The target is a DUF3861 family protein.

Target sequence: MQKRSNKYYLTLSLKEYANGDTEPAKELGIEFDNHDEIFGIIQRIKDKNIFENPYEATQFALGLKLFSEIKLKHRNNPLFDELNEVFPVFMKKLKSL

Starting minibinder: GSMELVDLFRQADRELKASGLPEEEKYYFAYEANSVAWGGLNDEHPGETEAQQIERIKRLIADLRRAAA

Modelled complex:
């Protein structure tokens, strides 16, 4: 059952500090599995045209998917209790846009 | 919108937490409920309507009750 996951690699690089500096360089890479094809999810959220631009939609979709997967995995952690209660309401609202 | 879907999610969550099922089985049901929440956005359930989501979550609750019995 749980063997059917896509495998992803995500990198984050600090391009420029708030003060304009480009040093010191900072970068991280993470590997993760997800049963969803995330690029399809990103595109469907872009197609809703509810954000300022497609980069904003991409940031939102990727962040939401990564966060929700960790929340699901750790669903018994009390940290997520209130968010678990409202998550279906949020997703229903998002899908209706 | 309709509160029926939201109420069913909350019902599934409550029954899952109260079940005596092994954690791996609990994760399976939690995973399936999450799939309903993403329905229409994910590739598994393209174009899924709210009525279809309600049907899926109702079936999930029935399956959960059978597993926990």
């Amino acid at each position: 059952m749980q063997k059917r996951s896509n495998k992803y690699y995500l990198t984050l690089s600090l391009k420029e500090y708030a003060n304009g500096d480009t040093e010191p360089a900072k970068e991280l890479g993470i590997e993760f599995d997800n049963h969803d094809e995330i690029f399809g999810i990103i595109q469907r959220i872009k197609d809703k045209n509810i954000f300022e631009n497609p980069y904003e939609a991409t940031q939102f979709a990727l962040g939401l998917k990564l966060f929700s997967e960790i929340k699901l995995k750790h669903r018994n952690n009390p940290l997520f209790d209130e968010l678990n209660e409202v998550f279906p309401v949020f997703m229903k609202k998002l899908k209706s846009l | 919108g309709s509160m029926e879907l939201v109420d069913l999610f909350r019902q599934a969550d409550r029954e899952l937490k109260a079940s005596g099922l092994p954690e791996e089985e609990k994760y399976y049901f939690a995973y399936e409920a999450n799939s309903v929440a993403w329905g229409g956005l994910n590739d598994e359930h393209p174009g899924e309507t709210e009525a279809q989501q309600i049907e899926r979550i109702k079936r999930l609750i029935a399956d959960l009750r059978r597993a926990a019995a």

All structures and binding outcomes here are computed, not measured.

Changing the binder's valine 6 to leucine and leucine 41 to glutamate improves it: agree or disagree? Disagree; predicted binding is far worse. Originally, Val6 in helix 1 touches target Val89, while Leu41 in the loop after helix 2 lies against target Lys95 and makes a backbone hydrogen bond to target Arg44. The variant has no reliable placement, so the start remains the working design.

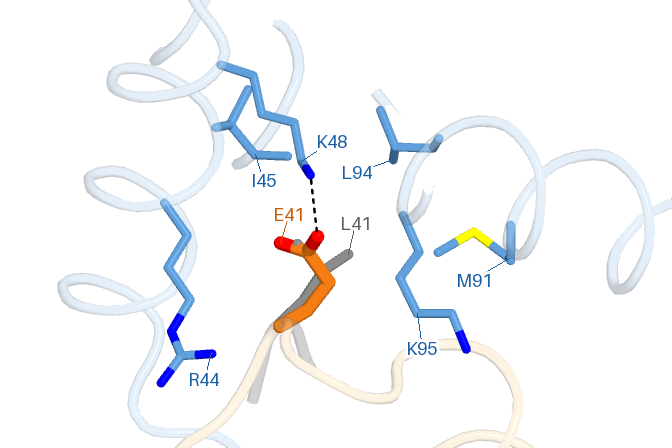
Leucine 41 to glutamate near target Arg44, Met91 and Lys95, with the old side chain gray, the new orange and target residues blue. These views use one predicted model apiece and draw its polar contacts as dashes; the text goes by what most predictions agree on, which may be fewer bonds.

Might asparagine 34 to serine, glycine 39 to proline and glutamate 50 to asparagine weaken the binder? Yes, greatly, in the prediction. Asn34 in helix 2 ordinarily meets target Leu72, Gly39 in the loop makes a backbone hydrogen bond to target Lys95, and Glu50 in helix 3 pairs with target Lys92. No convincing complex emerges. Proline could distort the loop, but its effect is not isolated.

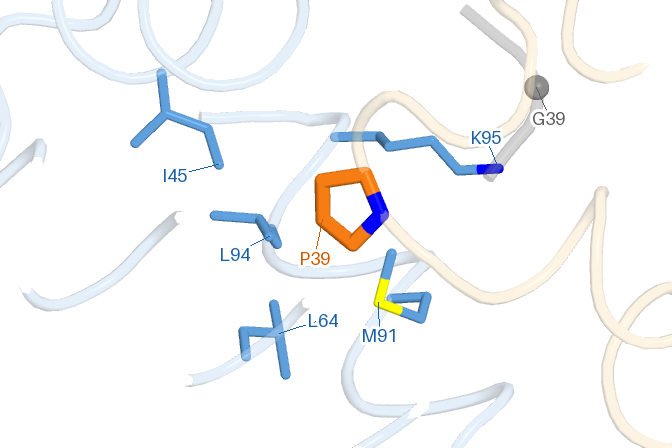
Glycine 39 to proline, overlaid on the earlier pose near target Met91 and Lys95.

What happens with valine 6 to leucine and glutamate 23 to tryptophan? Predicted binding falls sharply. Glu23 in helix 2 forms a salt bridge with target Arg75 and a hydrogen bond with target Asn76. Tryptophan cannot supply that charge, though the variant's placement is too uncertain to explain the loss.

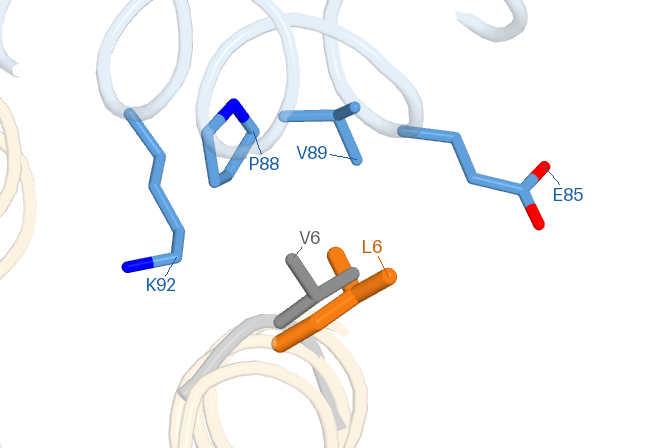
Valine 6 to leucine near target Pro88 and Val89.

Would glutamate 23 to aspartate with valine 36 to leucine mature affinity? No, predicted affinity erodes. Asp23 keeps the charge but loses target Arg75 and Asn76, suggesting that reach matters. Further along helix 2, Leu36 only grazes target Lys95, where valine makes a backbone hydrogen bond.

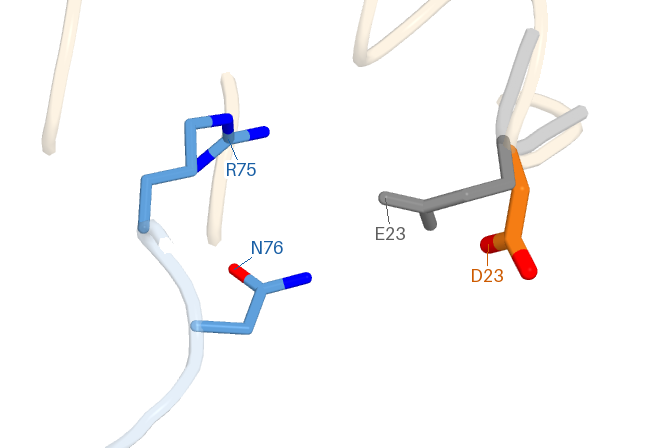
Glutamate 23 to aspartate near target Arg75 and Asn76.

Is binding worse or better with valine 6 to tyrosine and alanine 30 to tyrosine? Far worse, as modelled. Val6 rests against target Val89, and Ala30 in helix 2 against target Arg75. Large rings may crowd these sites, but there is no dependable structure to confirm it.

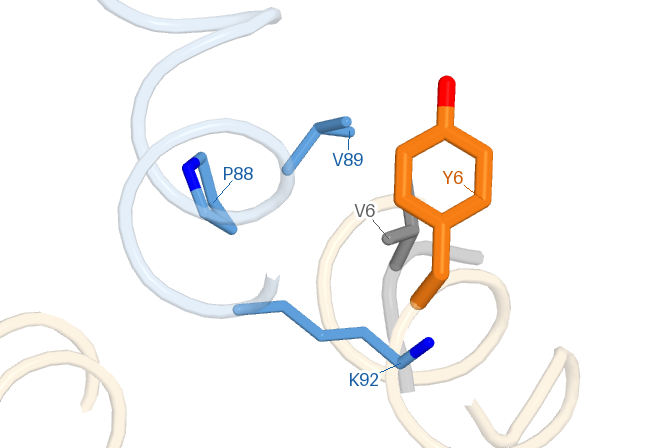
Valine 6 to tyrosine near target Pro88, Val89 and Lys92.

Would asparagine 34 to histidine with alanine 37 to glutamate give a stronger or weaker binder? Stronger, by prediction. His34 keeps target Leu72, touches target Ser68 and hydrogen-bonds to target Lys65 and Glu69; a polar ring seems suited to this mixed surface. Binder Glu37, also in helix 2, adds target Phe87 to alanine's contacts with target Met91 and Lys95. Both replacements enter the working design.

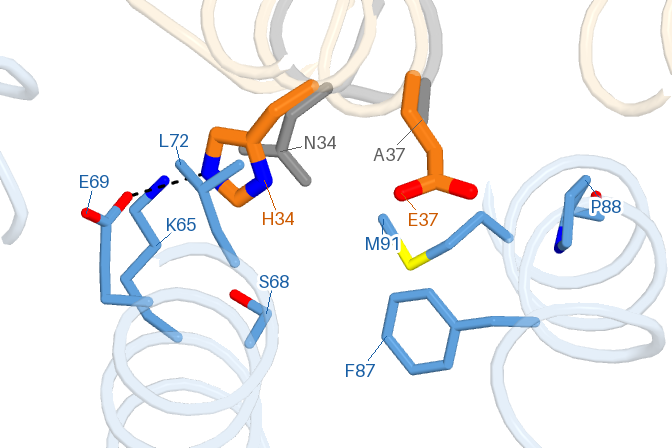
Asparagine 34 to histidine and alanine 37 to glutamate near target Lys65, Glu69, Phe87 and Met91.

Tyrosine 31 to arginine with aspartate 43 to glutamate makes a better binder: agree or disagree? Disagree; predicted binding is about equal. Arg31 in helix 2 keeps target His35 and Leu72 and gains a salt bridge to target Glu69, but binder His34 loses its bond to that residue, perhaps an even trade. Glu43 in the loop preserves the salt bridge to target Arg44. Neither replacement is kept.

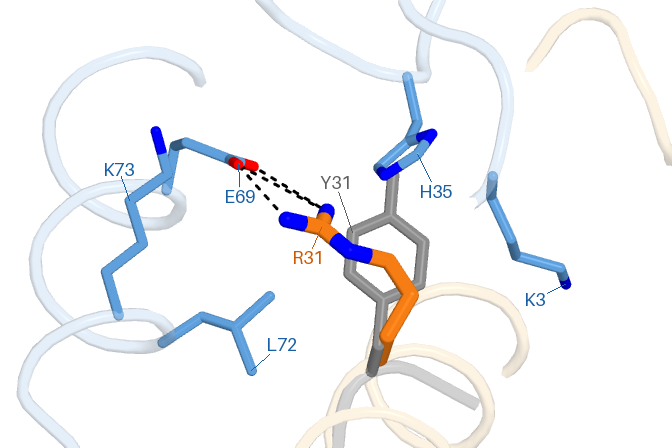
Tyrosine 31 to arginine near target His35, Glu69 and Leu72.

Might lysine 26 to arginine with glutamate 44 to leucine weaken the binder? Yes, it is predicted to be weaker. Lys26 in helix 2 only brushes target Arg75, whereas Arg26 brings positive charge close to it, a plausible repulsion. Binder loop position 44 has little contact either way.

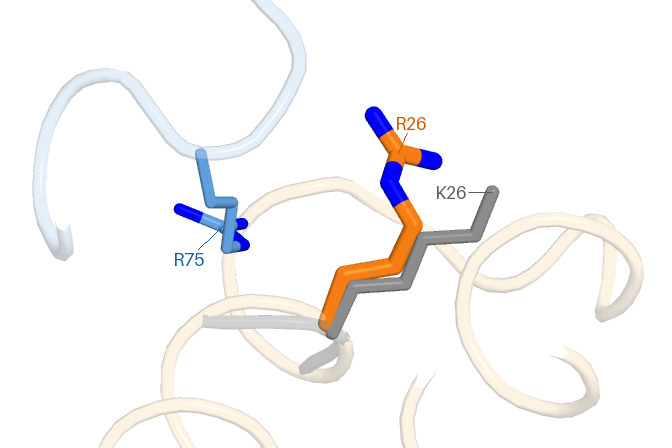
Lysine 26 to arginine near target Arg75.

What follows from histidine 34 to methionine and aspartate 43 to methionine? Predicted binding decreases. Met34 still touches target Ser68 and Leu72 but gives up both hydrogen bonds, and Met43 lies against target Arg44 without a salt bridge. Nonpolar contact apparently cannot replace these polar links.

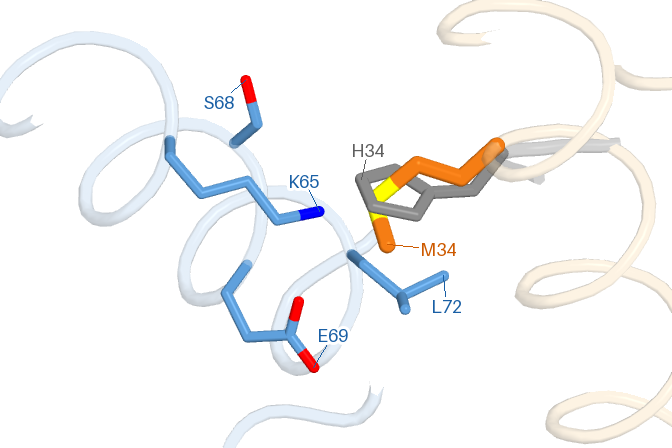
Histidine 34 to methionine near target Lys65, Ser68, Glu69 and Leu72.

Would histidine 34 to leucine, leucine 41 to aspartate and aspartate 43 to asparagine mature affinity? No, computed affinity erodes severely. This step removes the binder's hydrogen-bonding ring, a nonpolar loop side chain and the charge paired with target Arg44. With no credible bound arrangement, their contributions remain unclear.

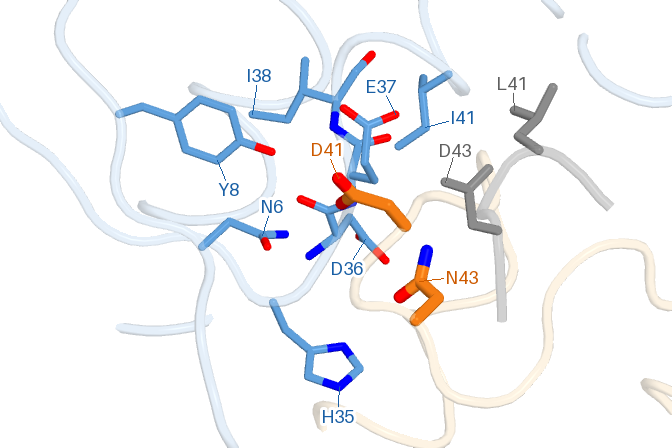
Leucine 41 to aspartate and aspartate 43 to asparagine, overlaid on the earlier pose with target His35, Asp36, Glu37 and Ile41.

Is binding worse or better with serine 2 to glutamate, glutamate 23 to leucine and asparagine 42 to valine? Worse, as predicted. Position 2, near the binder's terminus, stays marginal, and Val42 in the loop settles against target Asp36 and Ile41. However, Leu23 loses target Arg75 and Asn76, and binder His34 loses its bond to target Glu69, which may outweigh that gain.

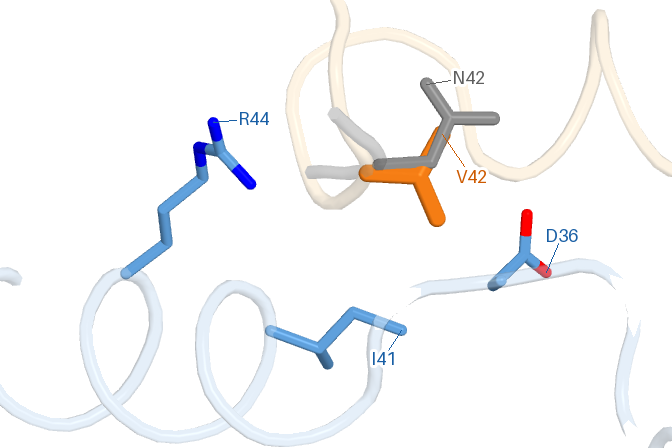
Asparagine 42 to valine near target Asp36, Ile41 and Arg44.

Would glutamate 23 to phenylalanine, alanine 30 to isoleucine and glutamate 44 to lysine give a stronger or weaker binder? Much weaker, by prediction. Ile30 adds target Leu72, but Phe23 loses glutamate's polar links and Lys44 remains peripheral. Binder Tyr27 and His34 also shed contacts, suggesting that helix 2 sits less well.

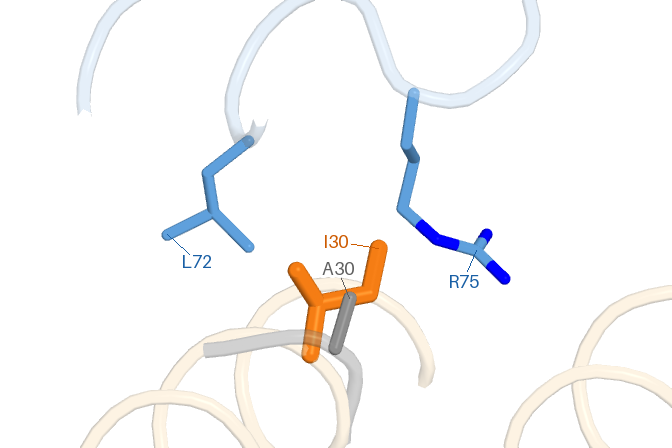
Alanine 30 to isoleucine near target Leu72 and Arg75.

Histidine 34 to leucine, glutamate 37 to alanine and aspartate 43 to glutamate improve the binder: agree or disagree? Disagree; modelled binding is far worse. Leu34 reaches target Phe87 but cannot make histidine's hydrogen bonds, and Ala37 retains only target Met91. Glu43 keeps its salt bridge and appears in the earlier neutral step, so the other two replacements are likelier causes.

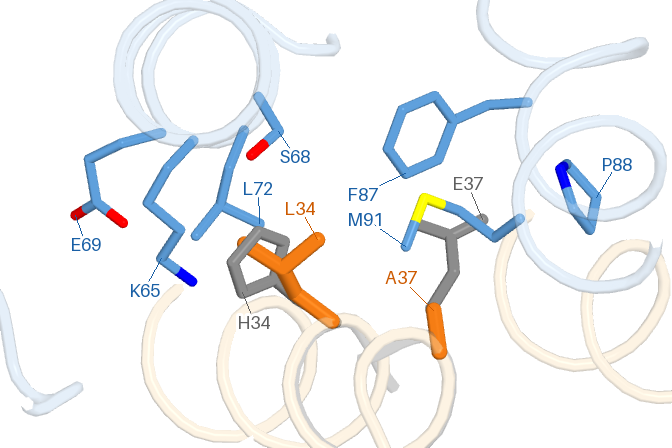
Histidine 34 to leucine and glutamate 37 to alanine near target Lys65, Glu69, Phe87 and Met91.

Might aspartate 43 to asparagine with glutamine 53 to arginine weaken the binder? Yes, weaker binding is expected. Asn43 trades the salt bridge with target Arg44 for a hydrogen bond. In helix 3, Arg53 puts positive charge beside target Lys95, glutamine's former hydrogen-bond partner. Both plausibly suit these basic residues less well.

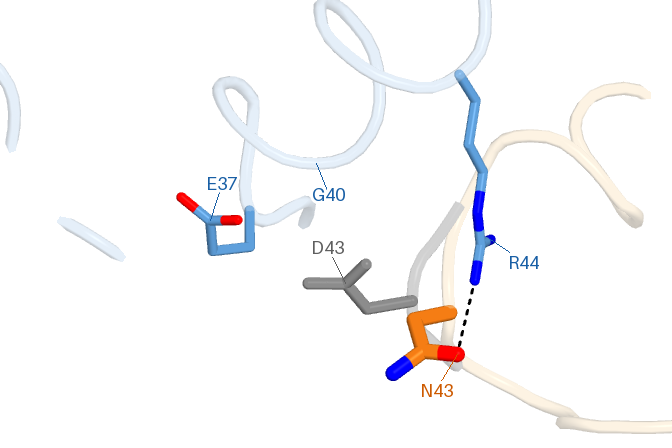
Aspartate 43 to asparagine near target Glu37, Gly40 and Arg44.

What happens with aspartate 13 to glutamine and tyrosine 27 to aspartate? Predicted binding increases. Asp13 in helix 1 has no lasting partner, whereas the longer Gln13 hydrogen-bonds to the backbone of target Asn84. In helix 2, Asp27 exchanges tyrosine's contact with target Leu72 for a salt bridge to target Arg75. Either may help, and both join the working design.

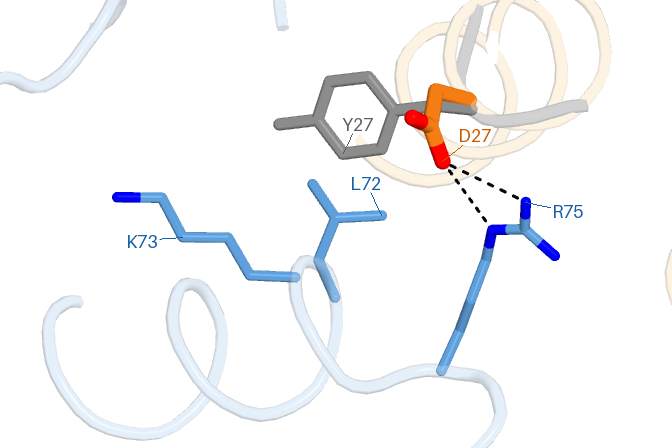
Tyrosine 27 to aspartate near target Leu72, Lys73 and Arg75.

Would glutamine 13 to arginine, aspartate 27 to asparagine and leucine 41 to phenylalanine mature affinity? Yes, predicted affinity improves. Arg13 forms a salt bridge with target Glu85, while Asn27 holds target Arg75 through a hydrogen bond instead of charge. Phe41 keeps leucine's contacts and adds target Ile45, Lys48, Met91 and Leu94, apparently filling a largely nonpolar patch. All three are carried forward and share the credit.

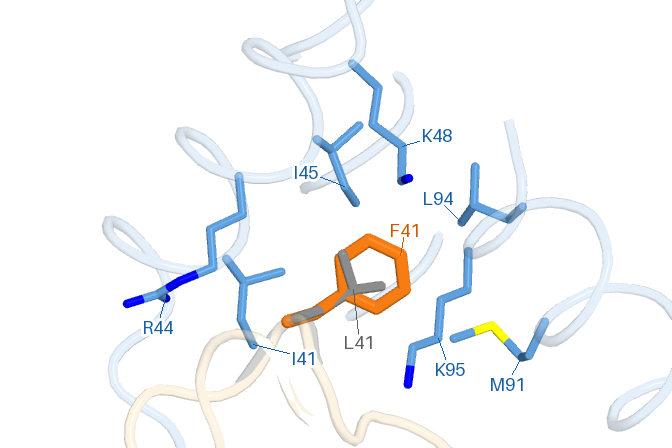
Leucine 41 to phenylalanine near target Ile45, Lys48, Met91, Leu94 and Lys95.

Is binding worse or better with lysine 26 to glutamine and alanine 30 to glutamine? Worse, as computed. Both glutamines gain hydrogen bonds to target Arg75, yet binder Glu23 loses its bond to target Asn76, and binder His34 its bond to target Glu69. The new contacts may come at the expense of more useful ones.

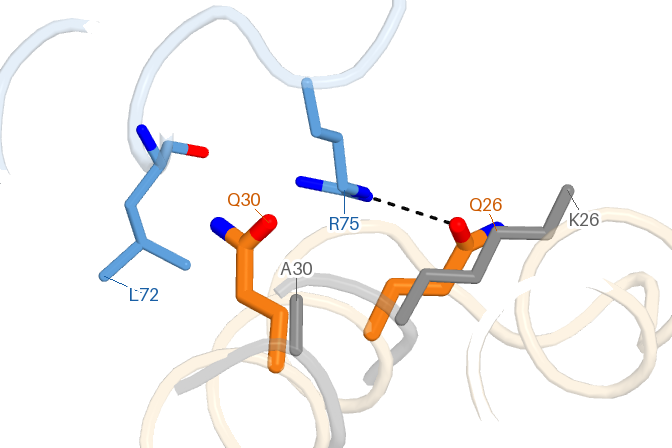
Alanine 30 to glutamine and lysine 26 to glutamine near target Leu72 and Arg75.

Would alanine 30 to glutamate with proline 46 to glutamine give a stronger or weaker binder? Weaker, by prediction. Glu30 touches target Arg75 as alanine does, without forming a salt bridge. Gln46 in the loop gains a hydrogen bond to target Arg44, while binder Arg13 loses packing against target Asn84 and Glu85. These mixed changes do not clearly explain the result.

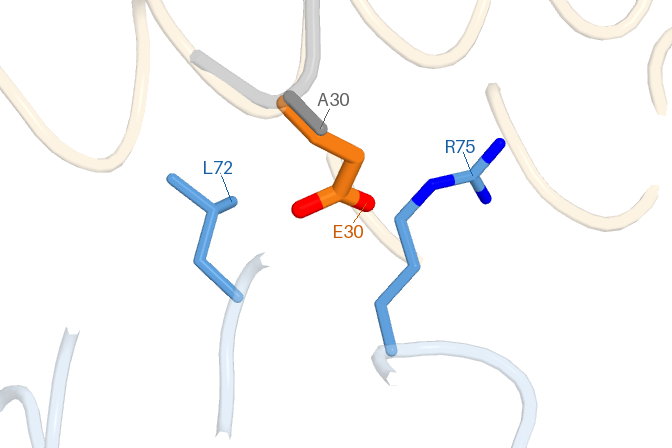
Alanine 30 to glutamate near target Leu72 and Arg75.

Asparagine 27 to methionine with tryptophan 38 to tyrosine makes a better binder: agree or disagree? Disagree; predicted binding is worse. Met27 touches target Leu72 and Lys73 but loses the hydrogen bond to target Arg75. Tyr38 in helix 2 hydrogen-bonds to target Ser68 and the backbone of target Leu64, yet no longer reaches target Ile41. Tryptophan's larger ring may fill this site better.

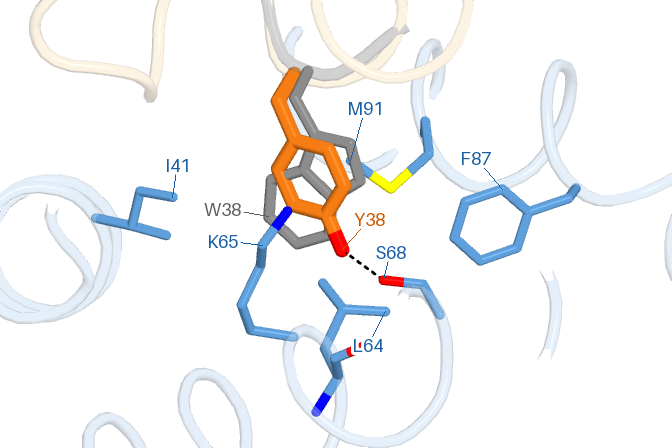
Tryptophan 38 to tyrosine near target Ile41, Leu64, Ser68 and Met91.

The best design of the series carries Arg13, Asn27, His34, Glu37 and Phe41. It is predicted to bind far better than the start, with a confidently modelled interface.

Final sequence: GSMELVDLFRQARRELKASGLPEEEKNYFAYEAHSVEWGGFNDEHPGETEAQQIERIKRLIADLRRAAA

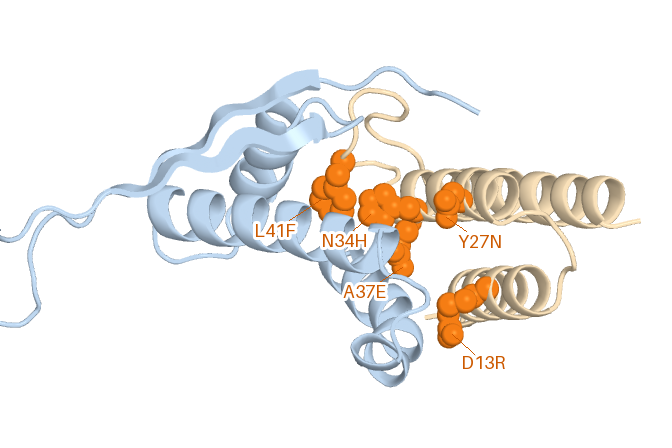
The final complex, with the target pale blue, the binder pale orange and side chains that differ from the start as orange spheres.

The predictions favor an aromatic center: binder Trp38 against target Ile41, Leu64 and Met91, and binder Phe41 against target Ile45, Met91 and Leu94. Beside it, they favor a polar ring at position 34 linking target Lys65 and Glu69, and glutamate at 37 reaching target Phe87. Around the edge they favor complementary polar partners: binder Arg10 and Arg13 for target Glu85, binder Glu23 and Asn27 for target Arg75, and binder Asp43, Glu50 and Gln53 for target Arg44, Lys92 and Lys95, respectively.

Because every step combines replacements, individual preferences remain inferences. With that caution, the predictions favor keeping binder Val6, Ala30 and Gly39, and avoiding acids at 41, nonpolar side chains at 34, shorter or uncharged ones at 23, loss of the acid at 43, and added positive charge beside target Arg75 or Lys95.